# Nanobody edits at a charged helical face of an Alphaproteobacterial aldolase

The surface covered by this nanobody is mostly helical, with a nearby loop and one strand residue at its edge. It mixes acidic and basic side chains with small hydrophobic patches. The target is 2,4-dihydroxyhept-2-ene-1,7-dioic acid aldolase from Alphaproteobacteria, and the sequence shown may be one domain of it. Structures and binding effects here are all computed, not measured, and may be mistaken.

Target sequence: MTMKASVQTDHASKYLQQLCKHFAHKVSVQYTPEKGDVDFGFGNCLMTADEKTLSFVCHADDRPRLGKIEGIISIHLEKFAWREDLELKWNYS

Starting nanobody sequence: EVQLVESGGGVVQPGGSLRLSCVASRIPYRLYFMAWYRQTPGNQRDWLATIYYRGDTEYADSVKGRFTVSRDNAKNTVYLQMNSLRPEDTALYYCRDLIFDYWGQGTLVTVSS

Predicted complex (target, then binder):
Amino acid sequence: MTMKASVQTDHASKYLQQLCKHFAHKVSVQYTPEKGDVDFGFGNCLMTADEKTLSFVCHADDRPRLGKIEGIISIHLEKFAWREDLELKWNYS
Amino acid sequence: EVQLVESGGGVVQPGGSLRLSCVASRIPYRLYFMAWYRQTPGNQRDWLATIYYRGDTEYADSVKGRFTVSRDNAKNTVYLQMNSLRPEDTALYYCRDLIFDYWGQGTLVTVSS
């Protein structure tokens, strides 16, 4: 199963790197300022950042596993983007 | 450490309704990926319902159509609306945070004539 989200922000690369640095303490992460690849084990999340957009593409075997990734990403993005009112709108495909 | 607090349990007649609430004890904690469970003495906790960050929901077959989970983000509260209650719904009801795996202490629901 796959889910996707994006947000508009001038700080997309900053948030991508903050998220990836945070997750690297616990799980396998490879990242640059423009791309992140987070392997949670029970699923994964691919991140991309350009000048205006932070994007997520996540994969897991079922809805509950995607739901955990959805919650983990959303909570930590809100924490790191505390100066903005960013809200992720996740789409399943 | 975050603690979840359930409330709204009580005694109700068969066919009645109750609404349970679940709130986090610390702010700014968010209730984004939550589930409700129930337990009778001597048994494992049974999953009842899940609400996801996006707001979609899932239900166990035993409660589908009778129970509804919902969330009020402004109040940072998750609800379980229980309708058409039956004596077999008598149990200790728990909410659970599925992101960090926190549990509440439970609220007792008794369905008795």
């Amino acid at each position: 199963m796959t889910m996707k989200a994006s947000v508009q922000t001038d700080h997309a690369s900053k948030y991508l790197q903050q998220l990836c640095k945070h997750f690297a303490h616990k799980v396998s992460v490879q990242y640059t300022p423009e791309k992140g690849d987070v392997d949670f084990g029970f699923g994964n999340c691919l991140m991309t950042a350009d000048e205006k957009t932070l994007s997520f593409v996540c994969h897991a075997d079922d809805r509950p596993r995607l739901g955990k990734i959805e919650g983990i990403i959303s909570i930590h993005l809100e924490k790191f983007a505390w100066r903005e009112d960013l809200e992720l709108k996740w789409n399943y495909s | 450490e975050v603690q979840l607090v359930e409330s709204g349990g009580g005694v109700v007649q068969p066919g009645g309704s109750l609404r349970l609430s679940c709130v986090a004890s610390r702010i700014p904690y968010r209730l984004y990926f939550m589930a409700w469970y129930r337990q009778t003495p001597g048994n494992q906790r049974d999953w009842l319902a899940t609400i996801y960050y996006r707001g979609d929901t899932e239900y166990a077959d035993s409660v589908k159509g009778r129970f509804t989970v919902s969330r009020d983000n402004a109040k940072n509260t998750v609800y379980l609306q229980m309708n058409s209650l039956r004596p077999e719904d008598t149990a200790l009801y728990y909410c659970r945070d599925l992101i960090f795996d926190y549990w509440g202490q439970g609220t007792l629901v008794t369905v008795s004539s």

Residues are numbered sequentially along each chain. On the target, the helices contribute R63, P64, G67, K68, E70, G71, I72, S74, I75, H76 and E78, the loop D85, L86 and E87, and the strand Y92. In the starting nanobody, CDR1 places R30 in a salt bridge with target E78, Y32 against I75 and E78, and F33 against P64, G67 and K68. CDR2 places Y52 on R63, P64 and G67, Y53 on E70, S74 and W90, and D56 in a salt bridge with R63. R54 touches Y92 but lies near the like-charged R63. In CDR3, I99 covers G71 and I75. This is the first baseline.

## Y52W + Y53W

Both edits enlarge aromatic residues in the binder's CDR2. The design is expected to be a much weaker binder, so the baseline stays. Y52 rests on target R63, P64 and G67, and Y53 on E70, S74 and W90. The model gives no reliable placement for either tryptophan, so contacts cannot explain the result; the added bulk may be hard to accommodate.

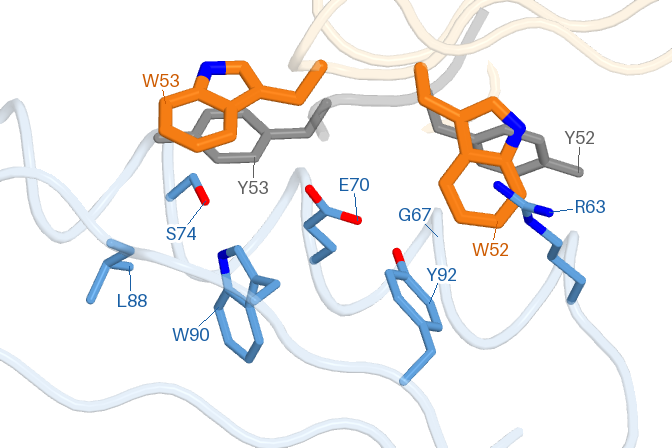
Close-up of Y52W and Y53W with target residues R63, E70, S74 and W90, showing the old side chains in gray, the new ones in orange and the target in blue. Here and below, any dashes link polar atoms that lie close in one sampled model; the text goes by what most predictions agree on, which may be fewer bonds.

## Y52L + F100L

These edits put leucine in CDR2 and CDR3. The predicted effect is strongly negative, and the baseline is kept. Y52 covers target R63, P64 and G67, while F100 only grazes I75. Neither leucine is placed reliably. Leucine lacks an aromatic ring, which may matter at one or both positions, but the pair does not show which.

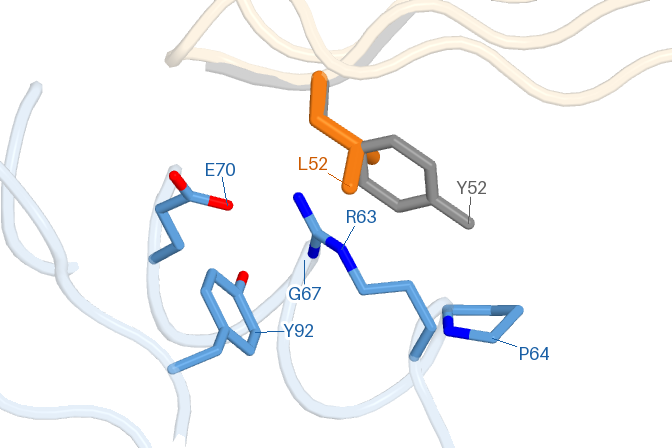
Close-up of Y52L, laid onto the earlier design's pose, with target residues R63, P64 and G67.

## F33L + I99V

Both edits trim hydrophobic side chains, one in CDR1 and one in CDR3. The modelled interaction gets stronger, and this design becomes the baseline. L33 keeps target G67 and K68 but leaves P64; V99 keeps G71 and exchanges I75 for I72. Elsewhere, Y29 reaches I75 and Y32 adds G71 and S74, while Y53 leaves S74 and R54 loses a backbone hydrogen bond to E70. The smaller side chains may let the neighboring tyrosines settle closer.

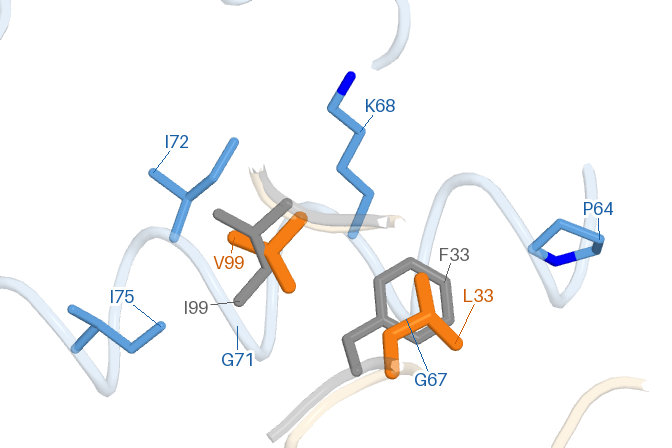
Close-up of F33L and I99V with target residues P64, G67, K68, G71, I72 and I75.

## Y52W + R54A

Here one CDR2 residue grows and another shrinks. The design is predicted to weaken binding, so the baseline remains. W52 still lies on target R63 and P64 and its side chain hydrogen-bonds to the backbone of R63, but it no longer meets G67. A54 removes the positive charge near R63 and nearly all contact with Y92. Since losing like charge should help, the larger tryptophan may carry the cost, though the pair cannot prove it.

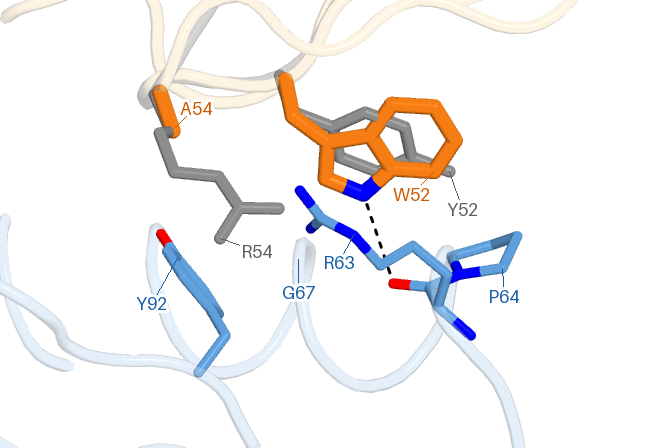
Close-up of Y52W and R54A with target residues R63, P64, G67 and Y92.

## Y29D + Y52M

These edits replace a tyrosine in CDR1 and another in CDR2. The design is expected to be a far weaker binder and is not carried forward. Y29 sits against target I75, whereas D29 has no lasting contact. M52 holds R63 and meets Y92, but gives up P64 and G67. Y32 gains contact with E70. A charged aspartate is a poor substitute beside hydrophobic I75, which may be part of the loss.

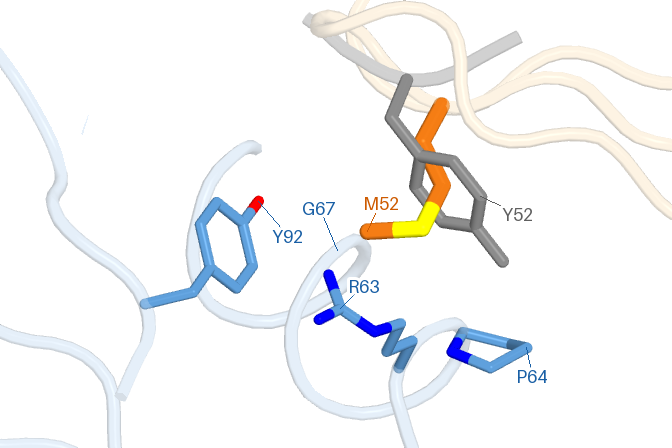
Close-up of Y52M with target residues R63, P64, G67 and Y92.

## L33P + D56I + F100L

One edit falls in each CDR. Together they are predicted to be very harmful, and the baseline stands. L33 contacts target G67 and K68, D56 forms a salt bridge with R63, and F100 now covers I75 and H76. None of the replacements has a dependable position in the model. Isoleucine cannot make D56's salt bridge, a likely contributor, but the three effects are not separated.

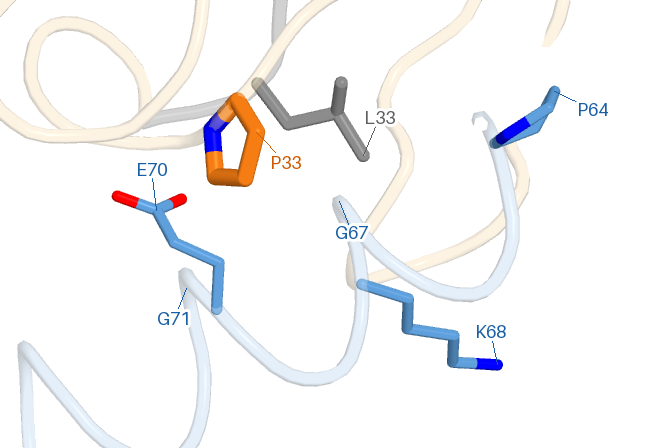
Close-up of L33P with target residues P64, G67 and K68.

## P28G + R54G

Two residues become glycine, one in CDR1 and one in CDR2. The design is predicted to strengthen binding and becomes the baseline. Position 28 has no steady contact with the target before or after. At position 54, the arginine's contact with Y92 disappears, as does its positive charge near R63. Relief of that repulsion may outweigh the lost contact, although any contribution from P28G remains unknown.

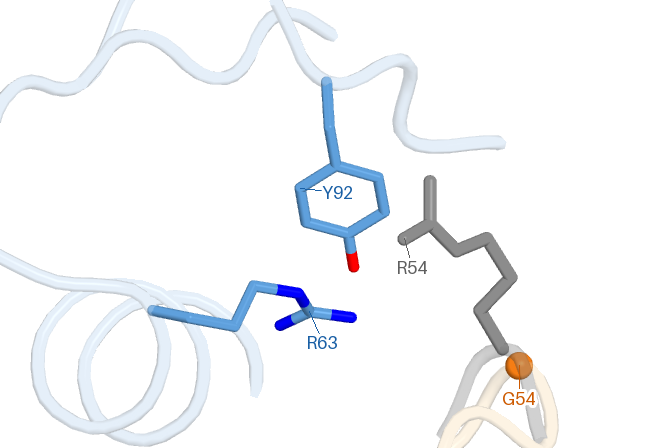
Close-up of R54G with target residues R63 and Y92.

## Y53R + G54D + D56E

All three edits introduce or keep charge in CDR2. The predicted effect is positive, and this design is the new baseline. Y53 has only slight contact with target E70 and E87; R53 lies on E70 and forms a salt bridge with E87. D54 adds a salt bridge with R63 and contact with Y92, while E56 preserves the R63 salt bridge. R30 also gains contact with E78, a salt bridge with D85 and a side-chain hydrogen bond to the backbone of L86; Y52 leaves G67. Better charge pairing is the likely theme, with no single edit isolated.

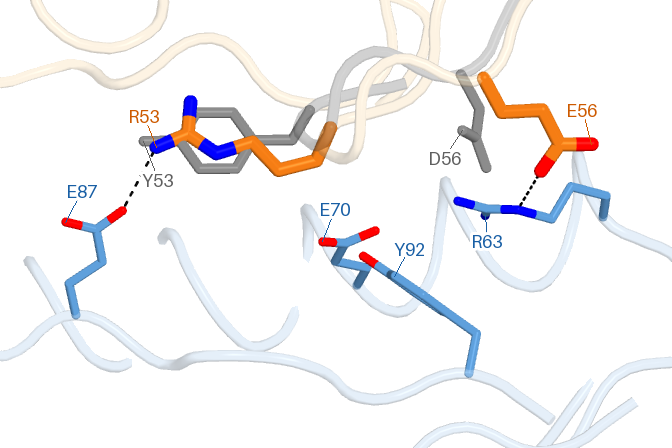
Close-up of Y53R and D56E with target residues R63, E70, E87 and Y92.

## Y52W + R53F + F100Y

These edits alter two CDR2 residues and one in CDR3. The modelled interaction gets much weaker, leaving the baseline in place. W52 keeps target R63 and P64 and adds a side-chain hydrogen bond to the backbone of R63. F53 makes only marginal contact with E70 and loses the E87 salt bridge; Y100 keeps I75 but not H76. R30 loses its contact with E78, its D85 salt bridge and its bond to L86. Phenylalanine has no charge to pair with E87, which probably hurts.

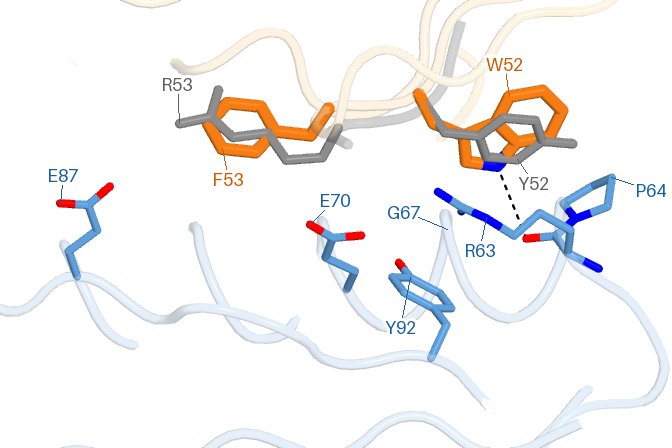
Close-up of Y52W and R53F with target residues R63, P64, E70 and E87.

## R53Y + D54H

Both edits change charged CDR2 residues. The design is expected to be a weaker binder, and the baseline does not change. Y53 replaces the salt bridge to target E87 with a hydrogen bond and leaves E70. H54 stays against Y92 but loses the salt bridge with R63. R30 again loses E78 packing, the D85 salt bridge and the L86 bond. Weaker charge pairing is a plausible reason.

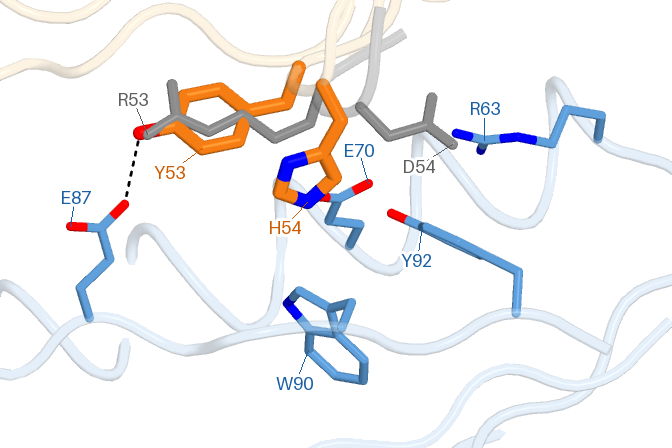
Close-up of R53Y and D54H with target residues R63, E70, E87 and Y92.

## L33N + F100N

Asparagine replaces a hydrophobic residue in CDR1 and another in CDR3. This is predicted to weaken binding greatly, so the baseline is retained. L33 lies on target G67 and K68, and F100 on I75 and H76. The model settles on no trustworthy position for either asparagine. Polar side chains may suit these largely hydrophobic roles badly.

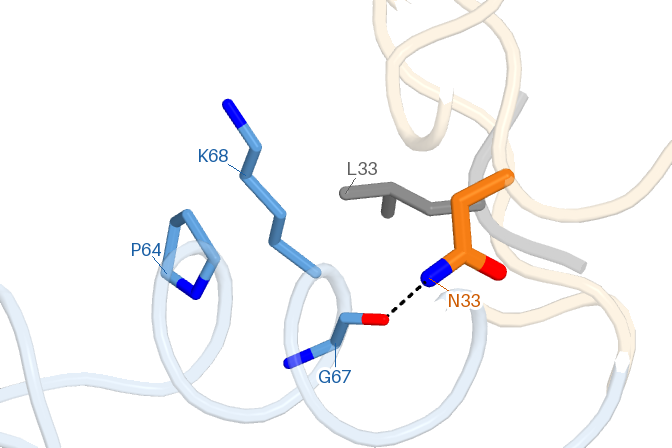
Close-up of L33N with target residues P64, G67 and K68.

## R30K + R53Y

One positive residue is exchanged for another in CDR1, and one is removed from CDR2. The predicted effect is negative, and the baseline holds. K30 keeps its salt bridge and packing with target E78, but loses salt bridges with D85 and E87 and the bond to L86's backbone. Y53 has only faint contact with E70 and E87, and Y32 no longer packs against E70 or E78. The lost charge pairs may explain the drop, but the edits cannot be separated.

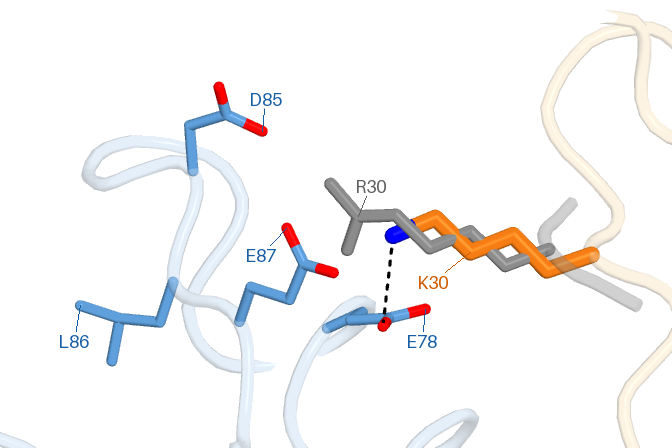
Close-up of R30K with target residues E78, D85, L86 and E87.

## L98E + F100R

Both edits bring charge into CDR3. The design is predicted to be harmful to binding and is set aside in favor of the baseline. Position 98 goes from marginal contact with target K68 to a backbone hydrogen bond with it. R100 keeps I75 but leaves H76. D101 gains a salt bridge with K68, Y52 regains G67 and V99 adds I75; against that, Y29 leaves I75, Y32 leaves off packing against E78 and R53 leaves E70. Losing the aromatic ring at position 100 may outweigh the gains.

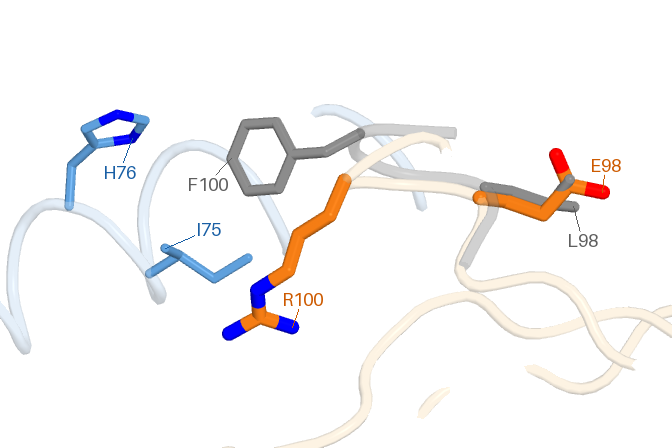
Close-up of L98E and F100R with target residues I75 and H76.

## Y32D + D54E + V99E

The three edits put an acidic residue at one position in each CDR. The design is expected to be a much weaker binder, and the baseline continues. Y32 touches target E70, G71, S74, I75 and E78 and hydrogen-bonds to E78; D54 pairs with R63 and touches Y92; V99 covers G71 and I72. No replacement is positioned with any certainty. Repulsion between D32 and the acidic E70 and E78 is one likely problem.

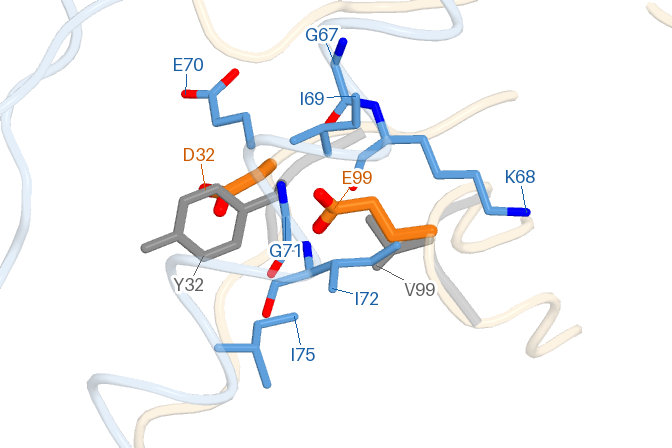
Close-up of Y32D and V99E, laid onto the earlier design's pose, with target residues E70, G71, I72 and I75.

## Y29K + L33I

Both edits are in CDR1. The predicted effect is strongly negative, so the baseline is unchanged. Y29 rests on target I75, and L33 on G67 and K68, but the model does not locate either new side chain reliably. A charged lysine may be unfavorable beside I75. Isoleucine is as hydrophobic as leucine but differently shaped, and its share of the loss is unclear.

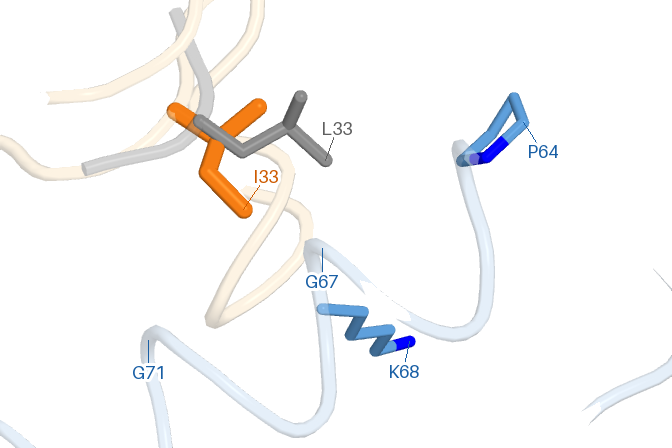
Close-up of L33I with target residues P64, G67, K68 and G71.

## Y32F + F100Y

One edit removes a hydroxyl from CDR1 and the other adds one to CDR3. The modelled interaction becomes far weaker, and the baseline remains. F32 still covers target G71, S74, I75 and E78, but loses E70 and the hydrogen bond to E78. Y100 hydrogen-bonds to H76 without packing against I75. R53 gains a salt bridge with E70 and a hydrogen bond and contact with S74, while R30 loses E78 packing, the D85 salt bridge and the L86 bond. The missing hydroxyl at position 32 may contribute.

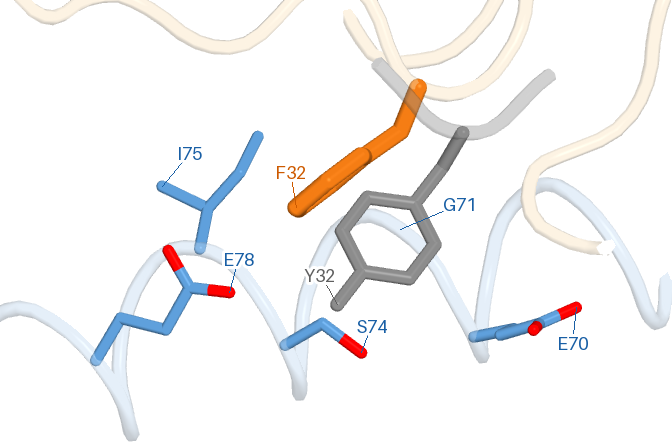
Close-up of Y32F with target residues E70, G71, S74, I75 and E78.

## L33I + Y52L

These edits change hydrophobic contacts in CDR1 and CDR2. The design is predicted to weaken binding severely, so it does not replace the baseline. I33 keeps target G67 and takes up P64, but leaves K68. L52 retains R63 and loses P64. Y32 no longer packs on E78, nor D54 on Y92. Loss of the aromatic ring at position 52 is a plausible factor.

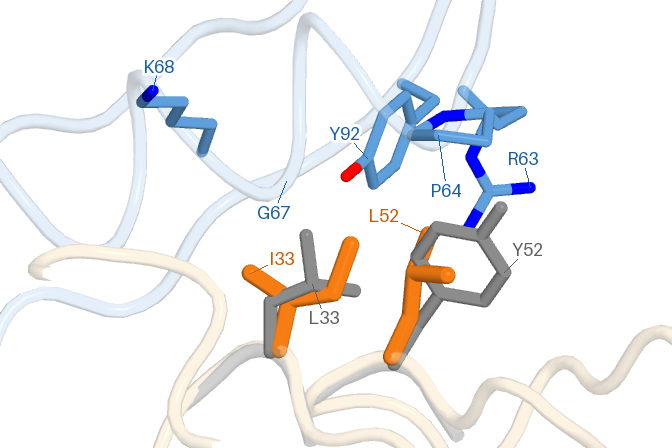
Close-up of L33I and Y52L with target residues R63, P64, G67, K68 and Y92.

## The best design

The best design is the one that introduced Y53R + G54D + D56E on top of the earlier accepted edits. Relative to the start, it carries P28G, F33L, Y53R, R54D, D56E and I99V, and it is predicted to bind far more strongly.

Final nanobody sequence: EVQLVESGGGVVQPGGSLRLSCVASRIGYRLYLMAWYRQTPGNQRDWLATIYRDGETEYADSVKGRFTVSRDNAKNTVYLQMNSLRPEDTALYYCRDLVFDYWGQGTLVTVSS

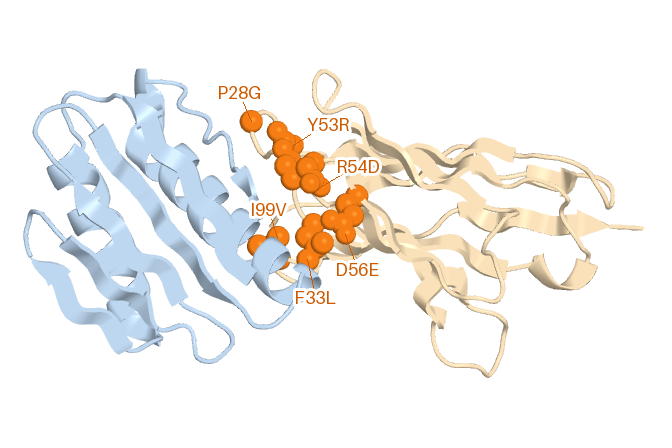
The whole final complex, with the target in pale blue, the binder in pale orange and the side chains that differ from the start as orange spheres.

## What this target wants from a binder

The predictions favor matching the target's charges. Near target R63, binder positions 54 and 56 suit acidic side chains: D54 and E56 both pair with it in the best design. Arginine at 54 is best avoided, and glycine there appears better than arginine, though it was tested alongside P28G. Near E70, E78, D85 and E87, the predictions favor arginine at 30 and 53. Lysine at 30 makes fewer contacts, and tyrosine or phenylalanine at 53 appears only in weaker designs once the arginine is in place.

Around these charges, aromatic and hydrophobic residues seem to hold the interface. Tyrosine is favored at 52, where tryptophan, leucine and methionine all accompany losses. It is also favored at 32, where it combines broad packing with a hydrogen bond to E78; phenylalanine and aspartate fare badly. Tyrosine at 29 suits I75 better than aspartate or lysine appears to. Leucine is favored at 33 over proline, asparagine and isoleucine, and valine at 99 fits the small patch at G71 and I72. Phenylalanine at 100 is the safest choice beside I75 and H76, since leucine, tyrosine, asparagine and arginine all appear in weaker designs.

These lessons keep some doubt, because every design combined edits. The surest reading is to preserve the tyrosines, pair opposite charges, and avoid placing acids near the target's glutamates or polar residues in the hydrophobic contacts.